# Editing a minibinder against a 2Fe-2S ferredoxin-type protein

The target is a 2Fe-2S ferredoxin-type domain-containing protein from Gammaproteobacteria.

Target sequence: MPEITFVDFAGNETKVDVPSGTSLMQAAMENMVEGIEAECGGSGSCATCHCYLTTDWHGKISDPDSNESDMLEMVTEPKDLSRLSCQVLVSDEHHGLHVHLPESQY

Starting binder: NVEELYREFIRRAEQIKSKRARERYLKYAIRHLQGMYYINSLLHKQGLASREMLEALKHYNRKLFEELRRFIAQ

All structures and binding effects here are computed, not measured.

## p.Ala21Glu

Does p.Ala21Glu send predicted binding up, down, or leave it flat? Up. Neither alanine nor glutamate at this site in the binder's second helix keeps steady contact with the target, so contacts do not explain the gain. This variant becomes the parent.

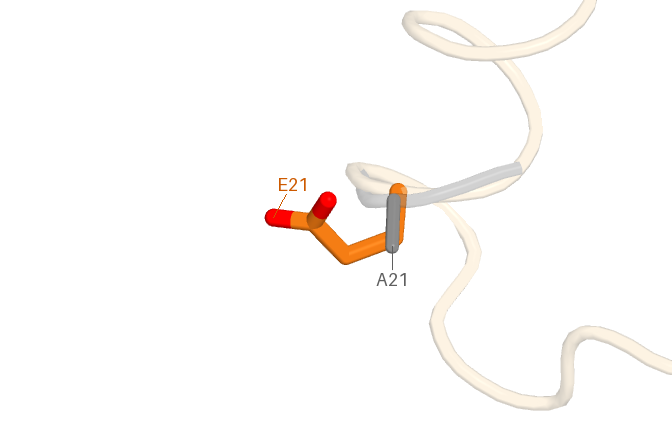
The p.Ala21Glu site, with the old side chain gray and the new one orange; target residues, blue in the close-ups, are too distant to appear. These views use one predicted model apiece and draw its polar contacts as dashes; the text goes by what most predictions agree on, which may be fewer bonds.

## p.Lys45Arg

Is p.Lys45Arg a better, worse, or equivalent binder? Equivalent, by prediction. On the second helix, arginine keeps lysine's salt bridge to target Asp70 and hydrogen bond to Asn67, but loses the bond to Ser66. Either positive side chain seems to serve, and Lys45 stays.

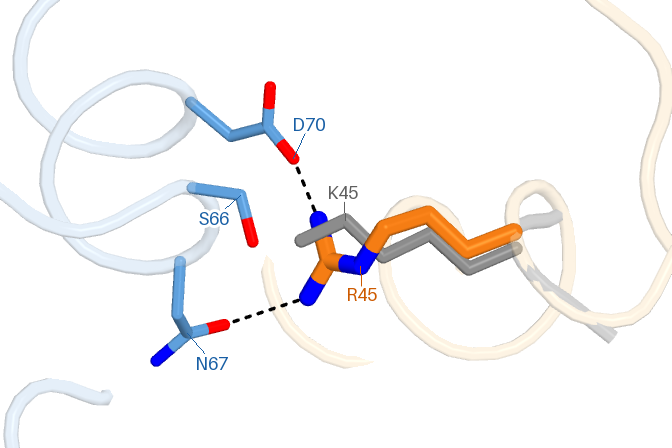
The p.Lys45Arg edit with target Ser66, Asn67 and Asp70.

## p.Asn61Ile and p.Arg69Ala

Do p.Asn61Ile and p.Arg69Ala together improve binding? No, they bring a large predicted regression. In the parent's third helix, Asn61 rests against target Met74 and hydrogen-bonds to its backbone, while Arg69 bonds to target Thr76. Neither new side chain can form such bonds, but the variant cannot be placed reliably on the target, and the blame cannot be divided. Both edits are dropped.

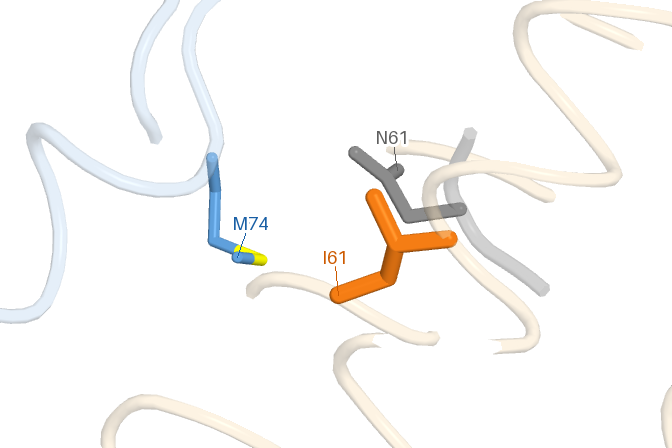
The p.Asn61Ile edit with target Met74.

## p.Gln34Phe and p.His44Ala

Does pairing p.Gln34Phe with p.His44Ala favour or disfavour binding? It strongly disfavours predicted binding. Both sites lie in the second helix. Gln34 hydrogen-bonds to the backbone of target Ala47 and touches Ala47 and Met74, whereas His44 has no stable contact. Suspicion falls on position 34, but the variant's binding geometry is uncertain and the pair isolates neither edit. Neither is kept.

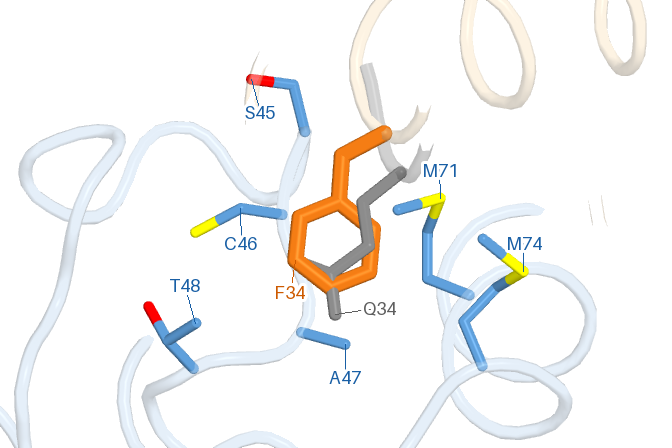
The p.Gln34Phe edit with target Ser45, Cys46, Ala47, Thr48, Met71 and Met74.

## p.Gly35Met

Is binding better after p.Gly35Met, or not? Not better; the prediction is about unchanged. Glycine only grazes target Ser45, while methionine reaches from the second helix to lie against it. Meanwhile, binder Lys45 loses its hydrogen bond to target Ser66. There seems to be room here but little net reward, and Gly35 remains.

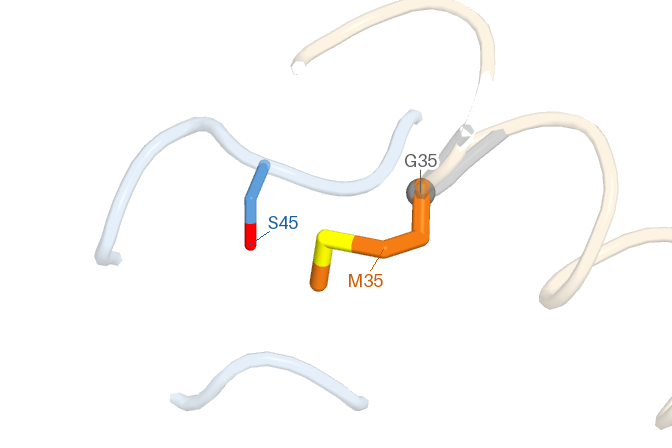
The p.Gly35Met edit with target Ser45.

## p.Tyr37Phe

In what direction, if any, would p.Tyr37Phe move binding? Upward, in the prediction. Without its hydroxyl, this second-helix ring still meets target Asp70 and Met74 and adds Met71. A wholly nonpolar ring plausibly suits the two methionines better. Binder Ser41 also trades packing against target Asp70 for a hydrogen bond, while binder Lys45 loses its bond to Ser66. Phe37 joins the parent.

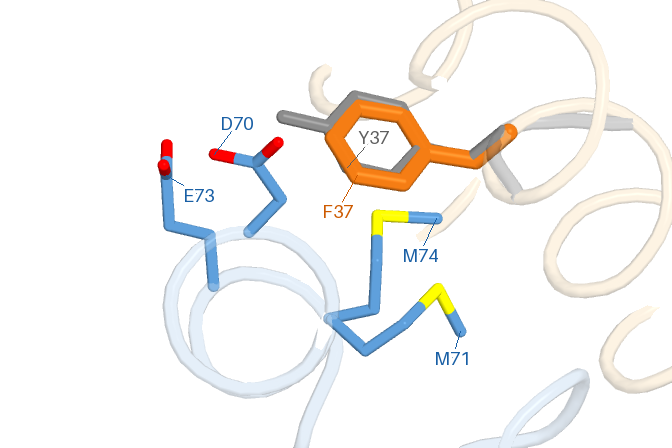
The p.Tyr37Phe edit with target Asp70, Met71, Glu73 and Met74.

## p.Gln34Leu

Is binding up, down, or flat with p.Gln34Leu? Down, as modelled. Leucine preserves the packing against target Ala47 and Met74 but cannot hydrogen-bond to the Ala47 backbone. Binder Arg31 also lets go of target Thr48 and Tyr106. Nonpolar contact alone appears insufficient here, so Gln34 stays.

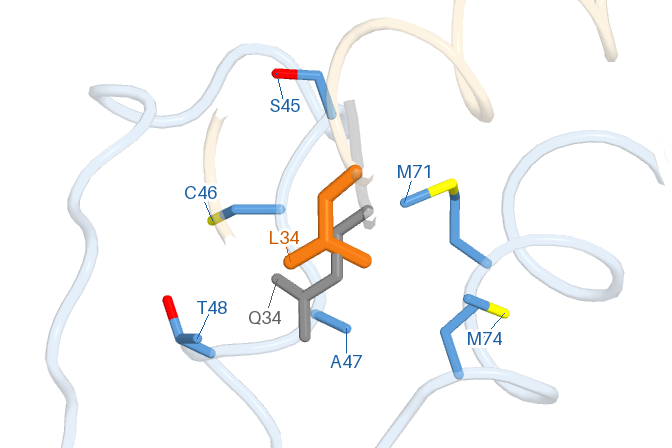
The p.Gln34Leu edit with target Ser45, Cys46, Ala47, Thr48, Met71 and Met74.

## p.Gln34Phe

Is p.Gln34Phe alone better, worse, or equivalent? A far worse binder, by prediction, even with His44 intact. The ring touches target Cys46 as well as Ala47 and Met74, but forfeits the backbone hydrogen bond. Binder Arg31 loses target Thr48, Asn61 its bond to target Met74, and Phe65 its contact with target Val75. The extra bulk may unseat both binder helices, and the edit is discarded.

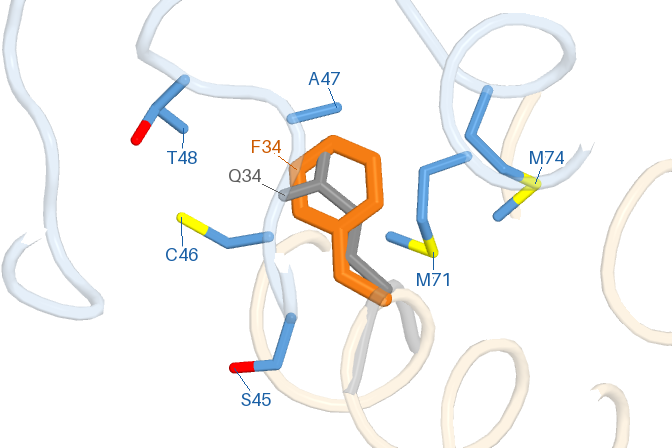
The p.Gln34Phe edit with target Ser45, Cys46, Ala47, Thr48, Met71 and Met74.

## p.Tyr38Asn

Does p.Tyr38Asn represent an improvement? No, a predicted regression. From the second helix, tyrosine spans target Gly44, Ser45 and Met71, and asparagine reaches only the last two. A small polar group probably covers this surface less well than a broad ring. Tyr38 is retained.

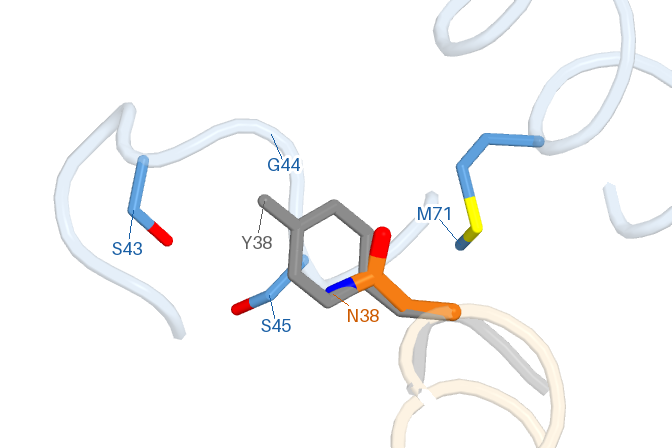
The p.Tyr38Asn edit with target Ser43, Gly44, Ser45 and Met71.

## p.Gln34Glu

Does p.Gln34Glu favour or disfavour binding? It is predicted to disfavour it heavily. Glutamate keeps both the hydrogen bond to target Ala47 and the packing against Ala47 and Met74. However, binder Arg31 loses packing with target Thr48 and Tyr106, and binder Asn61 loses its bond to Met74. Enclosing a negative charge against an acidic target may be costly.

Together, the substitutions suggest that this site needs moderate size, hydrogen bonding and neutrality at once. The parent keeps Gln34.

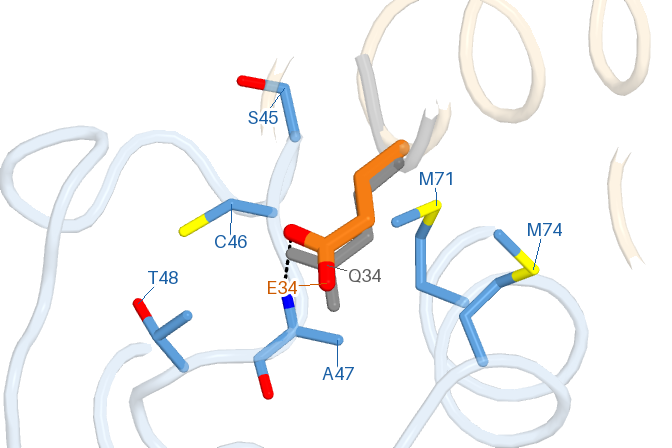
The p.Gln34Glu edit with target Ser45, Cys46, Ala47, Thr48, Met71 and Met74.

## p.Phe65Glu

Is binding better after p.Phe65Glu? Not better; it is expected to be about the same. The third-helix ring lies against target Val75, Thr76 and Tyr106, and glutamate replaces that packing with a hydrogen bond to Thr76. Binder Arg62 gains a bond to the target's Val75 backbone, while binder Asn61 and Arg69 lose their bonds to Met74 and Thr76. The changes may offset one another, and Phe65 stays.

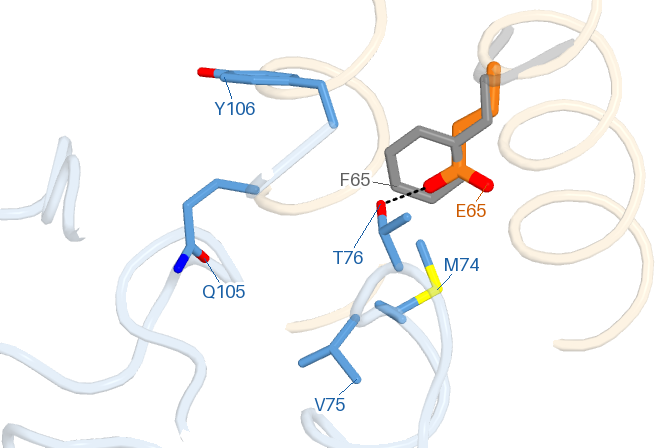
The p.Phe65Glu edit with target Met74, Val75, Thr76, Gln105 and Tyr106.

## p.Phe65Leu

Which way, if any, would p.Phe65Leu move binding? Neither way; the prediction stays put. Leucine keeps target Tyr106 but gives up Val75 and Thr76, and binder Arg69 again loses its bond to Thr76. Those contacts appear dispensable. The parent is unchanged.

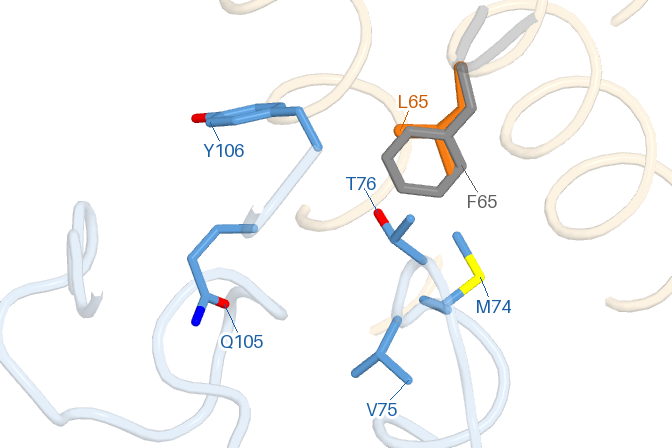
The p.Phe65Leu edit with target Met74, Val75, Thr76, Gln105 and Tyr106.

## p.Lys17Pro and p.Leu33Ile

With p.Lys17Pro and p.Leu33Ile, is binding up, down, or flat? Up, by prediction. Binder position 17 sits in a loop with no lasting target contact, and position 33, in the second helix, only brushes target Met74 before and after. Proline might stiffen the loop, but contacts offer no explanation and neither edit can be credited alone. Both are carried forward.

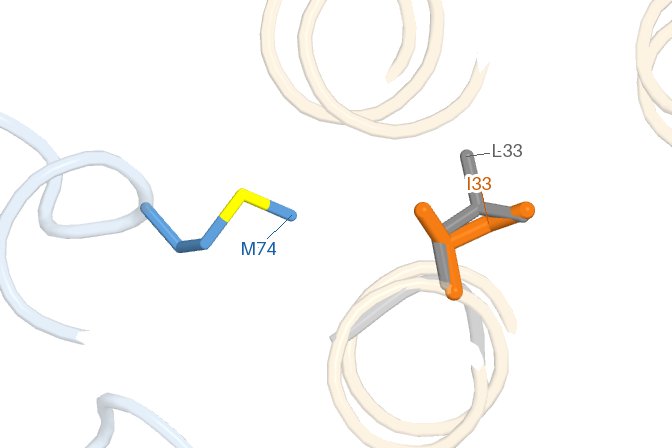
The p.Leu33Ile edit with target Met74.

## p.Ile30Tyr

Is p.Ile30Tyr better, worse, or equivalent? A much worse predicted binder. Both side chains meet target Tyr106 from the second helix. With tyrosine, though, binder Arg31 loses its hydrogen bond to Tyr106, and binder Gln34 and Asn61 respectively lose packing and a hydrogen bond with target Met74. The larger ring probably disturbs the surrounding fit, so Ile30 remains.

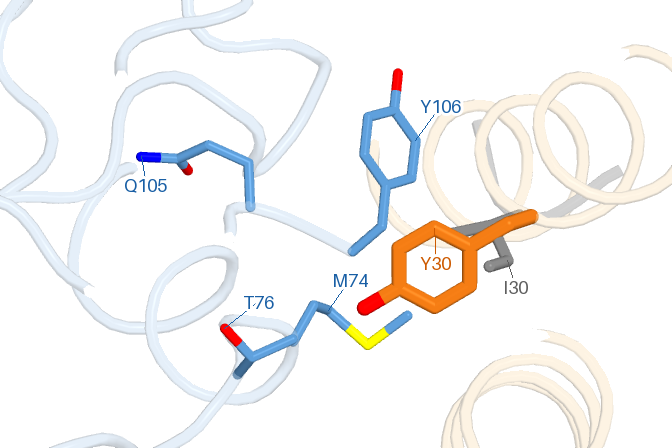
The p.Ile30Tyr edit with target Met74, Thr76, Gln105 and Tyr106.

## p.Tyr38Trp

Is p.Tyr38Trp an improvement? No; predicted binding is neither better nor worse. Like asparagine, tryptophan touches target Ser45 and Met71 and misses Gly44. Since only asparagine sets the design back, a broad aromatic face seems to matter more than reaching Gly44. Tyr38 stays.

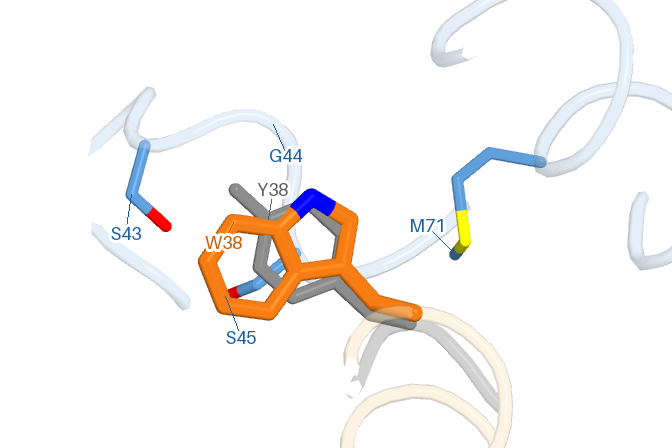
The p.Tyr38Trp edit with target Ser43, Gly44, Ser45 and Met71.

## p.Arg31Tyr

Does p.Arg31Tyr favour or disfavour binding? It favours it, as computed. In the parent's second helix, arginine touches target Glu39, Thr48 and Tyr106 and hydrogen-bonds to Tyr106. Tyrosine instead settles against target Glu39 and Cys40. A rigid ring may fit this loop better than a flexible charged chain, despite having fewer partners. Tyr31 enters the parent.

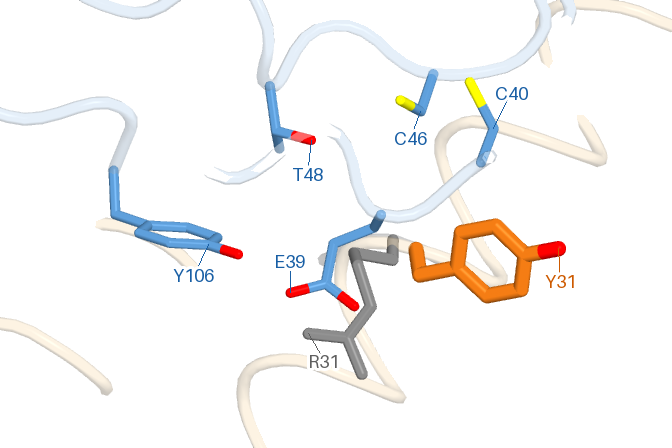
The p.Arg31Tyr edit with target Glu39, Cys40, Cys46, Thr48 and Tyr106.

## p.Phe65Ser

Is binding better after p.Phe65Ser, or not? Not better; it is predicted to be roughly unchanged. Serine loses target Val75 and only skims Thr76 and Tyr106. Binder Arg69 exchanges its bond to Thr76 for packing against Tyr106, and binder Gln34 loses contact with target Met74. With glutamate, leucine and serine all tolerated, the ring looks optional. The edit is not adopted.

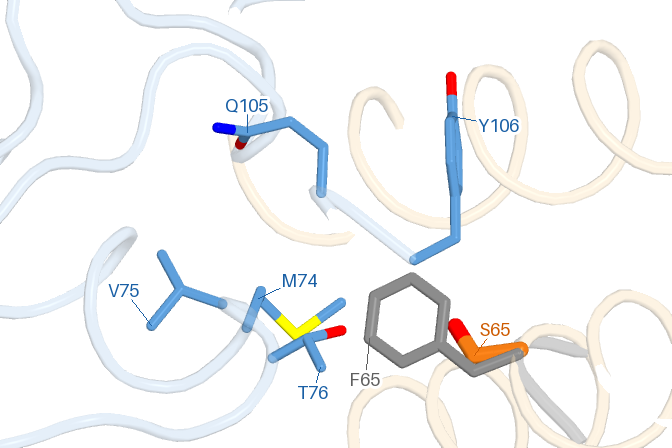
The p.Phe65Ser edit with target Met74, Val75, Thr76, Gln105 and Tyr106.

## What this target wants from a binder

The best design combines p.Lys17Pro, p.Ala21Glu, p.Arg31Tyr, p.Leu33Ile and p.Tyr37Phe. Its interface is modelled with confidence, and its predicted binding is far better than that of the starting design.

Final binder: NVEELYREFIRRAEQIPSKRERERYLKYAIYHIQGMFYINSLLHKQGLASREMLEALKHYNRKLFEELRRFIAQ

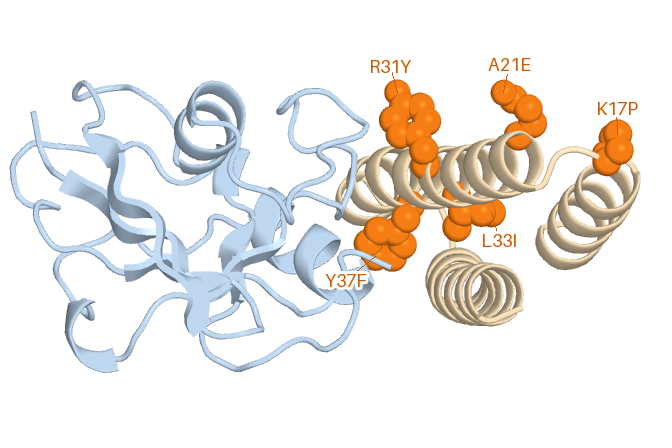
The final complex, with the target pale blue, the binder pale orange and side chains that differ from the start as orange spheres.

The predictions favour a second helix anchored by neutral Gln34, hydrogen-bonded to the target's Ala47 backbone. Around it they favour aromatic side chains: Tyr31 against target Glu39 and Cys40, Phe37 against target Met71 and Met74, and tyrosine or tryptophan at 38 over target Ser45 and Met71. Compact Ile30 suits target Tyr106, and either lysine or arginine at 45 pairs with target Asp70.

On the binder's third helix, Lys58 forms a salt bridge with target Glu73, though its importance is untested. Asn61 and Arg69 hydrogen-bond to the target and are best kept, with the caveat that they are replaced only as a pair. Position 65 accepts varied side chains, and 35 has room for methionine. Glu21 and the Pro17 and Ile33 pair are also favoured, for reasons the contacts leave open.

The predictions argue against leucine, phenylalanine or glutamate at binder position 34, a bulky tyrosine at 30, and a small polar asparagine at 38.